# Reading a nanobody interface on a DUF4286 domain-containing protein

The target is a DUF4286 domain-containing protein from Flavobacteriales, and the binder is a nanobody (VHH).

Target sequence: MKYGQIFSYRLEFNSKEEYMEKWVKPYAEPIAKVSGLISKVWMSNHEDLYSSFYLWETKEDLDNFMNSPIVAELAQLPFVKDLNIVSIPVVNEASEITRGI

Starting binder sequence: QVQLVESGGGSVQAGGSLRLSCAASGNASDIYQYGWFRQAPGKEREGVAALIRGLGITYYADSVKGRFTVSLDNAKNTVYLQMNSLKPEDTALYYCAAVFSINLGRTLEPSAYDYWGQGTQVTVSA

Here is the predicted structure of the unmutated complex.
Amino acid sequence: MKYGQIFSYRLEFNSKEEYMEKWVKPYAEPIAKVSGLISKVWMSNHEDLYSSFYLWETKEDLDNFMNSPIVAELAQLPFVKDLNIVSIPVVNEASEITRGI
Amino acid sequence: QVQLVESGGGSVQAGGSLRLSCAASGNASDIYQYGWFRQAPGKEREGVAALIRGLGITYYADSVKGRFTVSLDNAKNTVYLQMNSLKPEDTALYYCAAVFSINLGRTLEPSAYDYWGQGTQVTVSA
């Protein structure tokens, strides 16, 4: 069963340059290589709204990511605040109609 | 639907130890944040400890740091609270709580949790 996952947080910097340098550059390539990740959409207004949507092949893949050194490290970075993570099964039938899967 | 059942409460003399268990059933694999709470007579329910499944992060109230340890057995969907060096002030009804989301800013707030057990009594005599 596919799972969707949403990370929402604050970053203690407010520029696209710092976002790309301190957040995207260190983590995007390692995350892209995680087994079972179908896609990740990075979302930010580069001020006060930061979020990401992950689409996972299985719950096990999602749980393996949650146990990984990647997540352990990023959750404790000093500039990452108020991290909220929600993991939800995908509703396949509806998501296929709207091309989300 | 999640059901939480606490066990392991009882009476012990000050300085003693107890281990509380909380068995989760139903959609327990969707639980990512567990909390232990307690309520003494005439007082509000207060957060004691919390555990984030996957991240390996735990949180403790200042009053229990160094004495209590929360842990999770994923295979059994059971969270534990090991309580050492117990004091009469630890006397309370202890509750297990669970929620599907992770909220790192609200781990010891009762309002962050959706599912609750019935509680298990811990009594510590001087």
């Amino acid at each position: 069963m596919k799972y969707g996952q949403i990370f929402s947080y604050r970053l203690e910097f407010n520029s696209k340059e710092e976002y790309m340098e301190k957040w995207v550059k260190p983590y995007a390539e390692p995350i892209a290589k995680v087994s079972g990740l179908i896609s990740k959409v990075w979302m930010s207004n580069h001020e006060d709204l930061y979020s990401s949507f992950y689409l996972w092949e299985t719950k096990e893949d999602l749980d393996n990511f949650m146990n990984s050194p990647i997540v352990a490290e990023l959750a404790q970075l000093p500039f990452v605040k108020d991290l909220n993570i929600v993991s939800i099964p995908v509703v396949n039938e509806a998501s296929e109609i709207t091309r989300g899967i | 639907q999640v059901q939480l059942v606490e066990s392991g409460g009882g009476s012990v003399q000050a300085g003693g130890s107890l281990r509380l268990s909380c068995a989760a059933s139903g959609n327990a694999s969707d639980i990512y944040q567990y909390g232990w709470f307690r309520q003494a007579p005439g007082k509000e329910r207060e957060g004691v400890a919390a555990l984030i499944r996957g991240l390996g992060i735990t949180y403790y109230a200042d009053s229990v740091k160094g004495r209590f340890t929360v842990s999770l057995d994923n295979a059994k969907n059971t969270v534990y609270l090991q309580m050492n060096s117990l004091k009469p002030e630890d006397t309370a009804l202890y509750y297990c709580a669970a929620v599907f989301s992770i909220n790192l800013g609200r781990t010891l707030e009762p309002s962050a949790y959706d599912y609750w057990g019935q509680g298990t009594q811990v009594t510590v005599s001087a």

No binding was measured here: the structures and the outcomes alike are computed predictions. Residues are numbered sequentially along each chain shown.

## CDR1 near K59, CDR3 along the strand

Step 1 carries two mutations in the binder's CDR1, S29K and Y32N. The pair is predicted to destabilize the complex, so the baseline stays as it was. In the baseline, the backbone of S29 hydrogen-bonds to target K59, and Y32 hydrogen-bonds to target K59 and D63. With both changes in place, the model no longer settles on a reliable arrangement, so new contacts cannot be read. One plausible factor is charge: K29 brings a second positive group towards K59. The two mutations are not separated, so neither can be blamed alone.

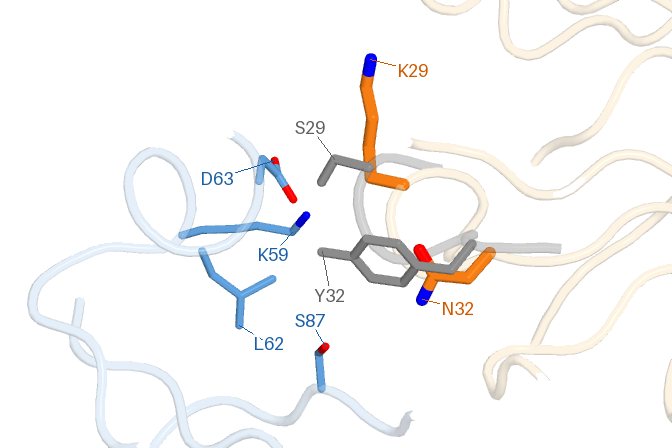
Close-up of S29K and Y32N near target K59, L62, D63 and S87, with the old side chains in gray, the new ones in orange and the target's residues in blue. Each close-up shows one of several predicted models, with close polar atoms joined by dashes; only those that persist from model to model count as bonds in the text.

Step 2 pairs D30S in CDR1 with I102M in CDR3. By the model, this version is less likely to bind, and the baseline is kept. D30 sits at the edge of the interface, lightly touching target Y3 and K59. I102 is far more engaged: it packs on target I85, shares backbone-backbone hydrogen bonds with it, and makes a backbone hydrogen bond to N84. The variant's placement is too uncertain to show what replaces these contacts. Methionine is also hydrophobic but longer and more flexible, which may suit the I85 site less well; the loss of D30's negative charge near K59 may matter too.

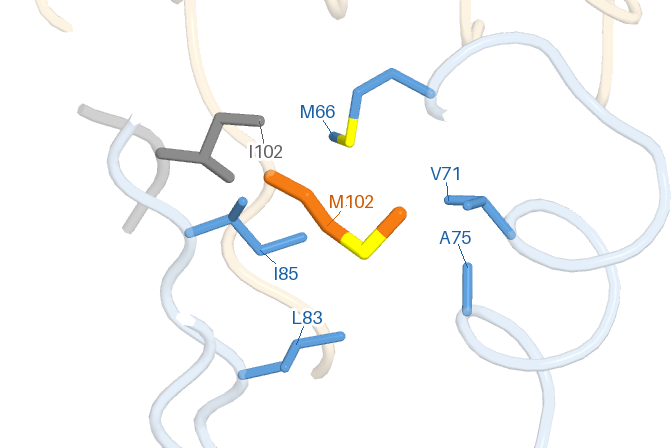
Close-up of I102M, with target M66, V71, A75, L83 and I85.

## CDR2 and its neighbours

Step 3 is a single CDR2 mutation, R53L. The modelled interface neither improves nor deteriorates noticeably, and the baseline does not change. R53 lies close to target K59, positive beside positive. Leucine removes that like-charge pairing, yet no gain follows. The variant's binding arrangement is uncertain, so the contacts do not explain the even result.

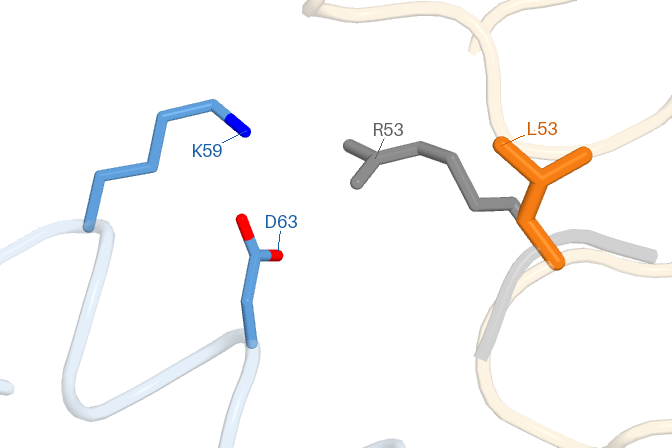
Close-up of R53L, with target K59 and D63.

Step 4 combines Y32F in CDR1 with G54S in CDR2. Together they are predicted to impair binding, leaving the baseline in place. Phenylalanine keeps the aromatic ring of Y32 but lacks the hydroxyl, so it cannot reproduce the side-chain hydrogen bonds to target K59 and D63. G54, meanwhile, just brushes target M66 and N67, and serine adds bulk there. Either change could contribute; the model gives no dependable arrangement from which to decide.

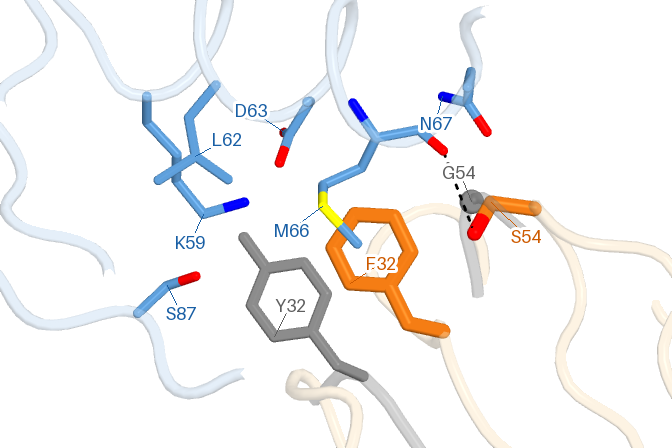
Close-up of Y32F and G54S, with target K59, L62, D63, M66, N67 and S87.

Step 5 returns to CDR3 with I102P alone. The complex is predicted to be destabilized, and the baseline carries on unchanged. This residue bonds to target N84 and I85 through its backbone while its side chain packs on I85. Proline lacks the backbone N–H that other residues have and is more rigid, so it is probably a poor replacement at a position that works through its backbone. The new contacts themselves remain unresolved.

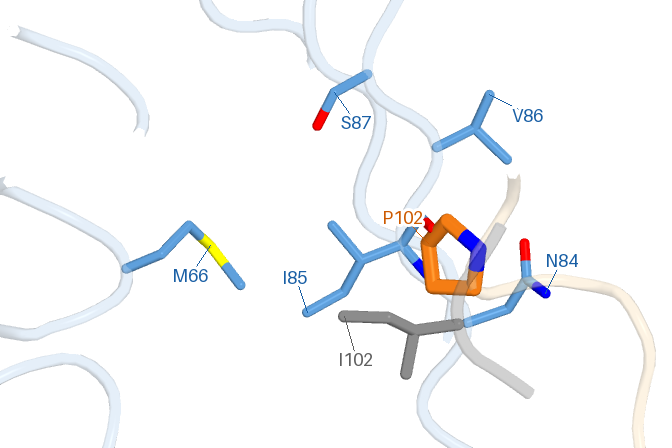
Close-up of I102P, laid onto the earlier design's pose, with target M66, N84, I85, V86 and S87.

Step 6 is Y32L in CDR1. Binding is predicted to be impaired, and the baseline holds. Leucine offers neither the hydroxyl that reaches target K59 and D63 nor an aromatic ring. Losing both at once is a likely reason for the decline, although the model cannot place this variant with confidence.

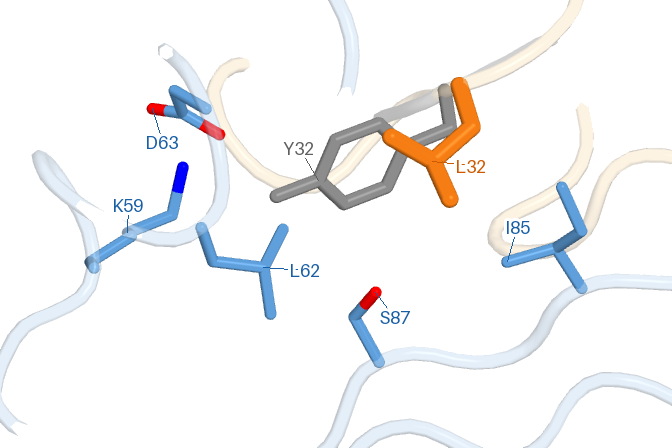
Close-up of Y32L, with target K59, L62, D63, I85 and S87.

Step 7 joins G54Q in CDR2 to I102V in CDR3. The modelled interface deteriorates, so neither mutation is carried forward. Glutamine puts a long polar side chain where glycine only grazes target M66 and N67. Valine is slightly smaller than isoleucine and may fill the space against target I85 less fully. No trustworthy set of new contacts emerges, and the effects of the two changes cannot be divided.

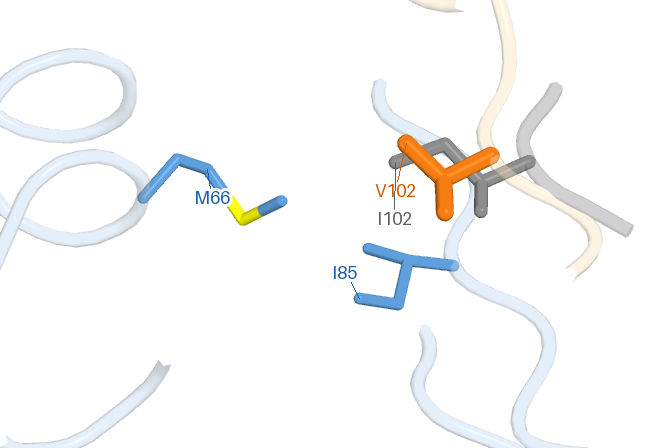
Close-up of I102V, with target M66 and I85.

Step 8 brings together Y32W in CDR1 and L104K in CDR3. This double mutant is less likely to bind, by the model, and the baseline remains. L104 packs on target L83 and pairs with it through backbone-backbone hydrogen bonds. Lysine places a charge against that hydrophobic neighbour, a plausible source of trouble. The model offers no firm arrangement, however, and the pair says nothing definite about tryptophan at 32 by itself.

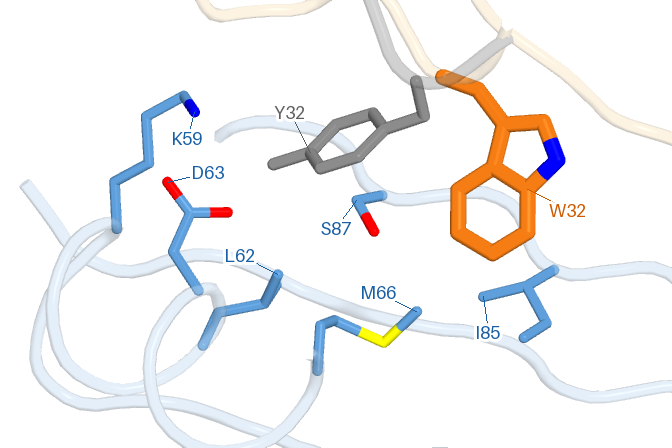
Close-up of Y32W, laid onto the earlier design's pose, with target K59, L62, D63, M66, I85 and S87.

Step 9 is G54A, the smallest possible side-chain addition at this CDR2 glycine. Even so, it is predicted to destabilize the complex, and the baseline stands. Glycine has only light contact with target M66 and N67. Because a lone methyl group is enough to lower the prediction, space or backbone flexibility may be limiting here. The variant's contacts are too uncertain to tell which.

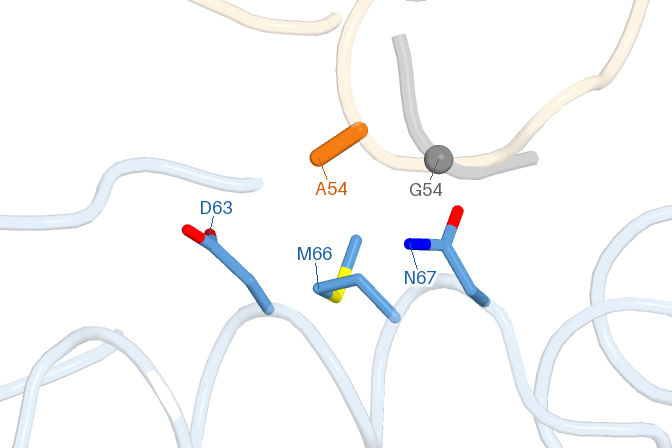
Close-up of G54A, with target D63, M66 and N67.

## From M66 to D82

Step 10 contains L55I in CDR2 and V99A in CDR3. The pair is predicted to improve binding and becomes the new baseline. L55 packs on target M66 and V71; I55 keeps the V71 packing and gains backbone-backbone hydrogen bonding with M66. Residue 99 has no steady contact with the target before or after. The visible change is therefore at 55, but an indirect contribution from V99A cannot be excluded.

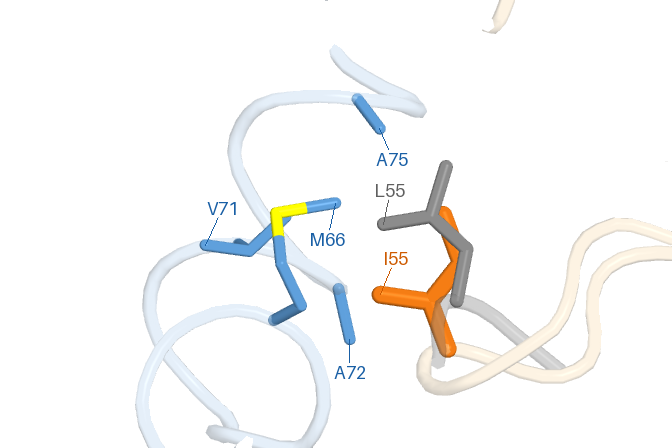
Close-up of L55I, with target M66, V71, A72 and A75.

Step 11 is Y32W, now alone and on the updated baseline. The complex is predicted to be stabilized, and W32 is carried forward. Y32 hydrogen-bonds to target K59 and D63 and packs on S87. W32 gives up those contacts and packs across L62, D63 and M66 instead. Its larger aromatic surface probably compensates for the lost hydrogen bonds.

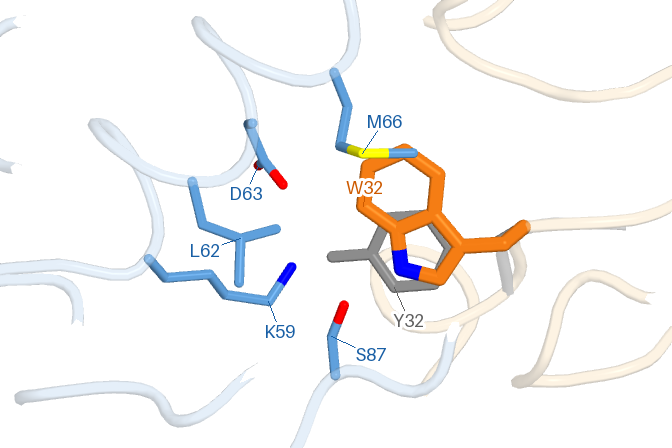
Close-up of Y32W, with target K59, L62, D63, M66 and S87.

Step 12 is G105D in CDR3. The prediction is essentially level, so the baseline keeps G105. Glycine barely meets target D82, whereas D105 packs on it but sets two negative charges close together. That repulsion may cancel the benefit of added contact. Small shifts elsewhere, including a hydrogen bond from N103 to target N84, bring no overall gain.

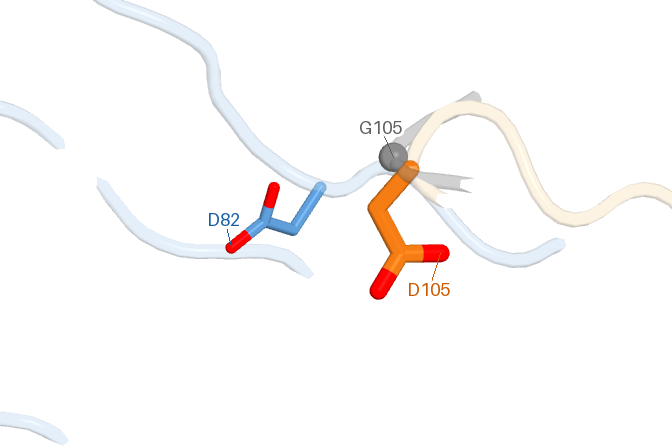
Close-up of G105D, with target D82.

Step 13 is I55P in CDR2. By the model, the new version is more likely to bind, and P55 joins the baseline. I55 has backbone-backbone hydrogen bonding with target M66 and packs on V71 and A72. P55 loses the hydrogen bonding but keeps both packing contacts. Proline's rigidity might help hold the loop in a suitable shape; the listed contacts alone do not account for the gain.

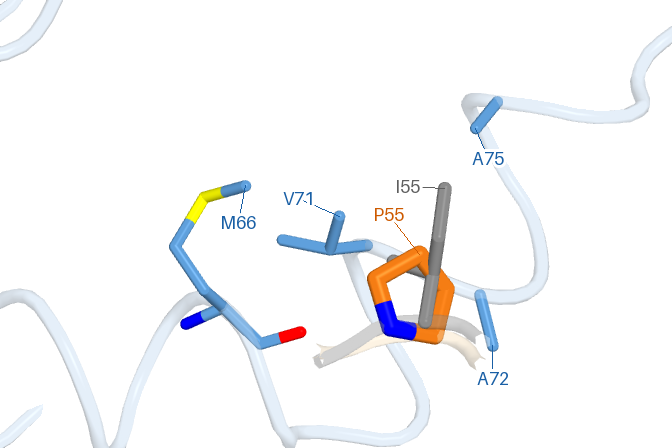
Close-up of I55P, with target M66, V71, A72 and A75.

Step 14 is W32L in CDR1. The modelled interface deteriorates sharply, and W32 stays in the baseline. The tryptophan packs on target L62, D63 and M66. Leucine is hydrophobic too, but smaller and not aromatic, so it probably cannot cover the same surface. The model loses confidence in how the complex fits together.

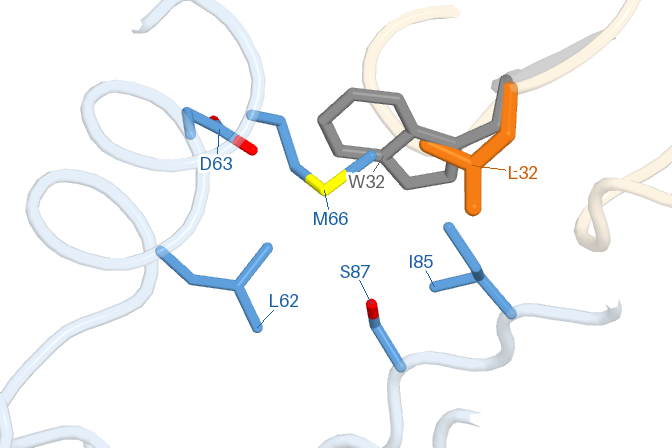
Close-up of W32L, with target L62, D63, M66, I85 and S87.

## CDR3 against D82 to V86

Step 15 is G105N. Predicted binding is practically unchanged, and the baseline again retains glycine. G105 only skims target D82 and L83, while N105 packs on D82. Asparagine avoids the like charge of aspartate, yet the extra contact still earns no clear advantage.

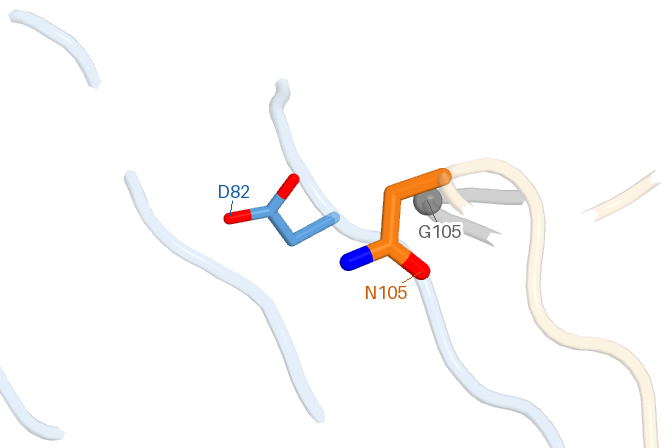
Close-up of G105N, with target D82.

Step 16 pairs I102Y with N103W, adjacent in CDR3. They are predicted to destabilize the complex severely, and the baseline is untouched. I102 contributes packing on target I85 and backbone hydrogen bonds to N84 and I85; N103 lies lightly against L83 and N84. Two large aromatic side chains may be too bulky for this close-lying segment. No reliable arrangement is recovered, and the damage cannot be assigned to one residue.

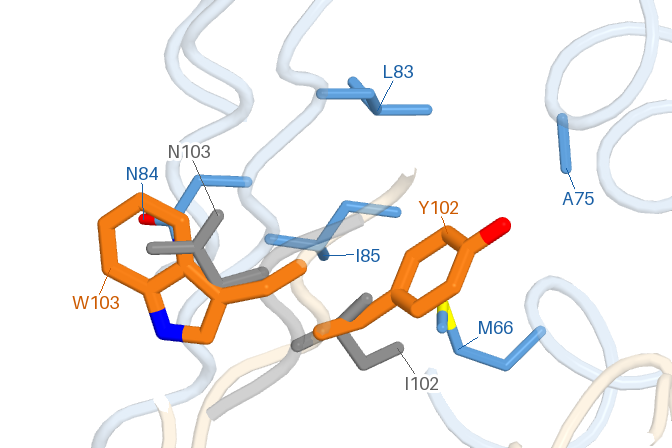
Close-up of I102Y and N103W, with target M66, A75, L83, N84 and I85.

Step 17 combines Y34W in CDR1 with S101T in CDR3. The pair is predicted to stabilize the complex and enters the baseline. Residue 34 makes no steady target contact in either form. S101 lightly touches target I85 and V86, while T101 packs on V86, consistent with threonine's additional methyl group. That contact is a reasonable partial explanation, but Y34W may also contribute indirectly.

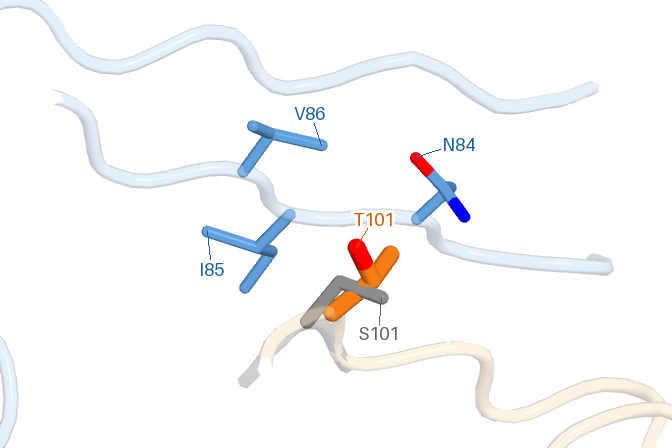
Close-up of S101T, with target N84, I85 and V86.

## The final design and what this target wants

The design from step 17 is the overall best, and its binding is predicted to be far better than the starting design's. It differs by Y32W, Y34W, L55P, V99A and S101T.

Final binder sequence: QVQLVESGGGSVQAGGSLRLSCAASGNASDIWQWGWFRQAPGKEREGVAALIRGPGITYYADSVKGRFTVSLDNAKNTVYLQMNSLKPEDTALYYCAAAFTINLGRTLEPSAYDYWGQGTQVTVSA

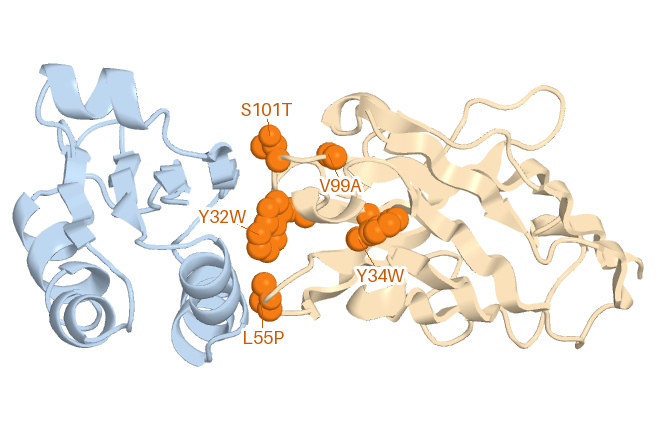
The whole final complex, with the target in pale blue, the binder in pale orange and the side chains that differ from the start as orange spheres.

For this target, the predictions favor a broad aromatic side chain at binder position 32. Tryptophan covers target L62, D63 and M66; leucine fares worse in both backgrounds tested. Around it, the final model shows S29 hydrogen-bonding to K59, D30 forming a salt bridge with K59, and R53 forming one with D63. These are sensible polar partners to keep, although R53L alone made little difference earlier.

In CDR2, a compact hydrophobic residue at 55 suits V71 and A72, with proline the best version tried. I57 packs on target Q76 but was never varied. Glycine at 54 is the safest choice: alanine alone lowers the prediction, and the serine and glutamine combinations also fare worse.

In CDR3, isoleucine at 102 is favored for packing on I85 while its backbone bonds to N84 and I85. Proline there is unfavorable by itself; methionine, valine and tyrosine appear only in losing pairs, so their individual effects are less certain. Leucine at 104 matches L83, and a charge there looks risky, though lysine was tested only in combination. Threonine at 101 adds packing on V86, with its share of the gain unresolved. At 105, extra contact with D82 brings no clear benefit, so glycine can stay.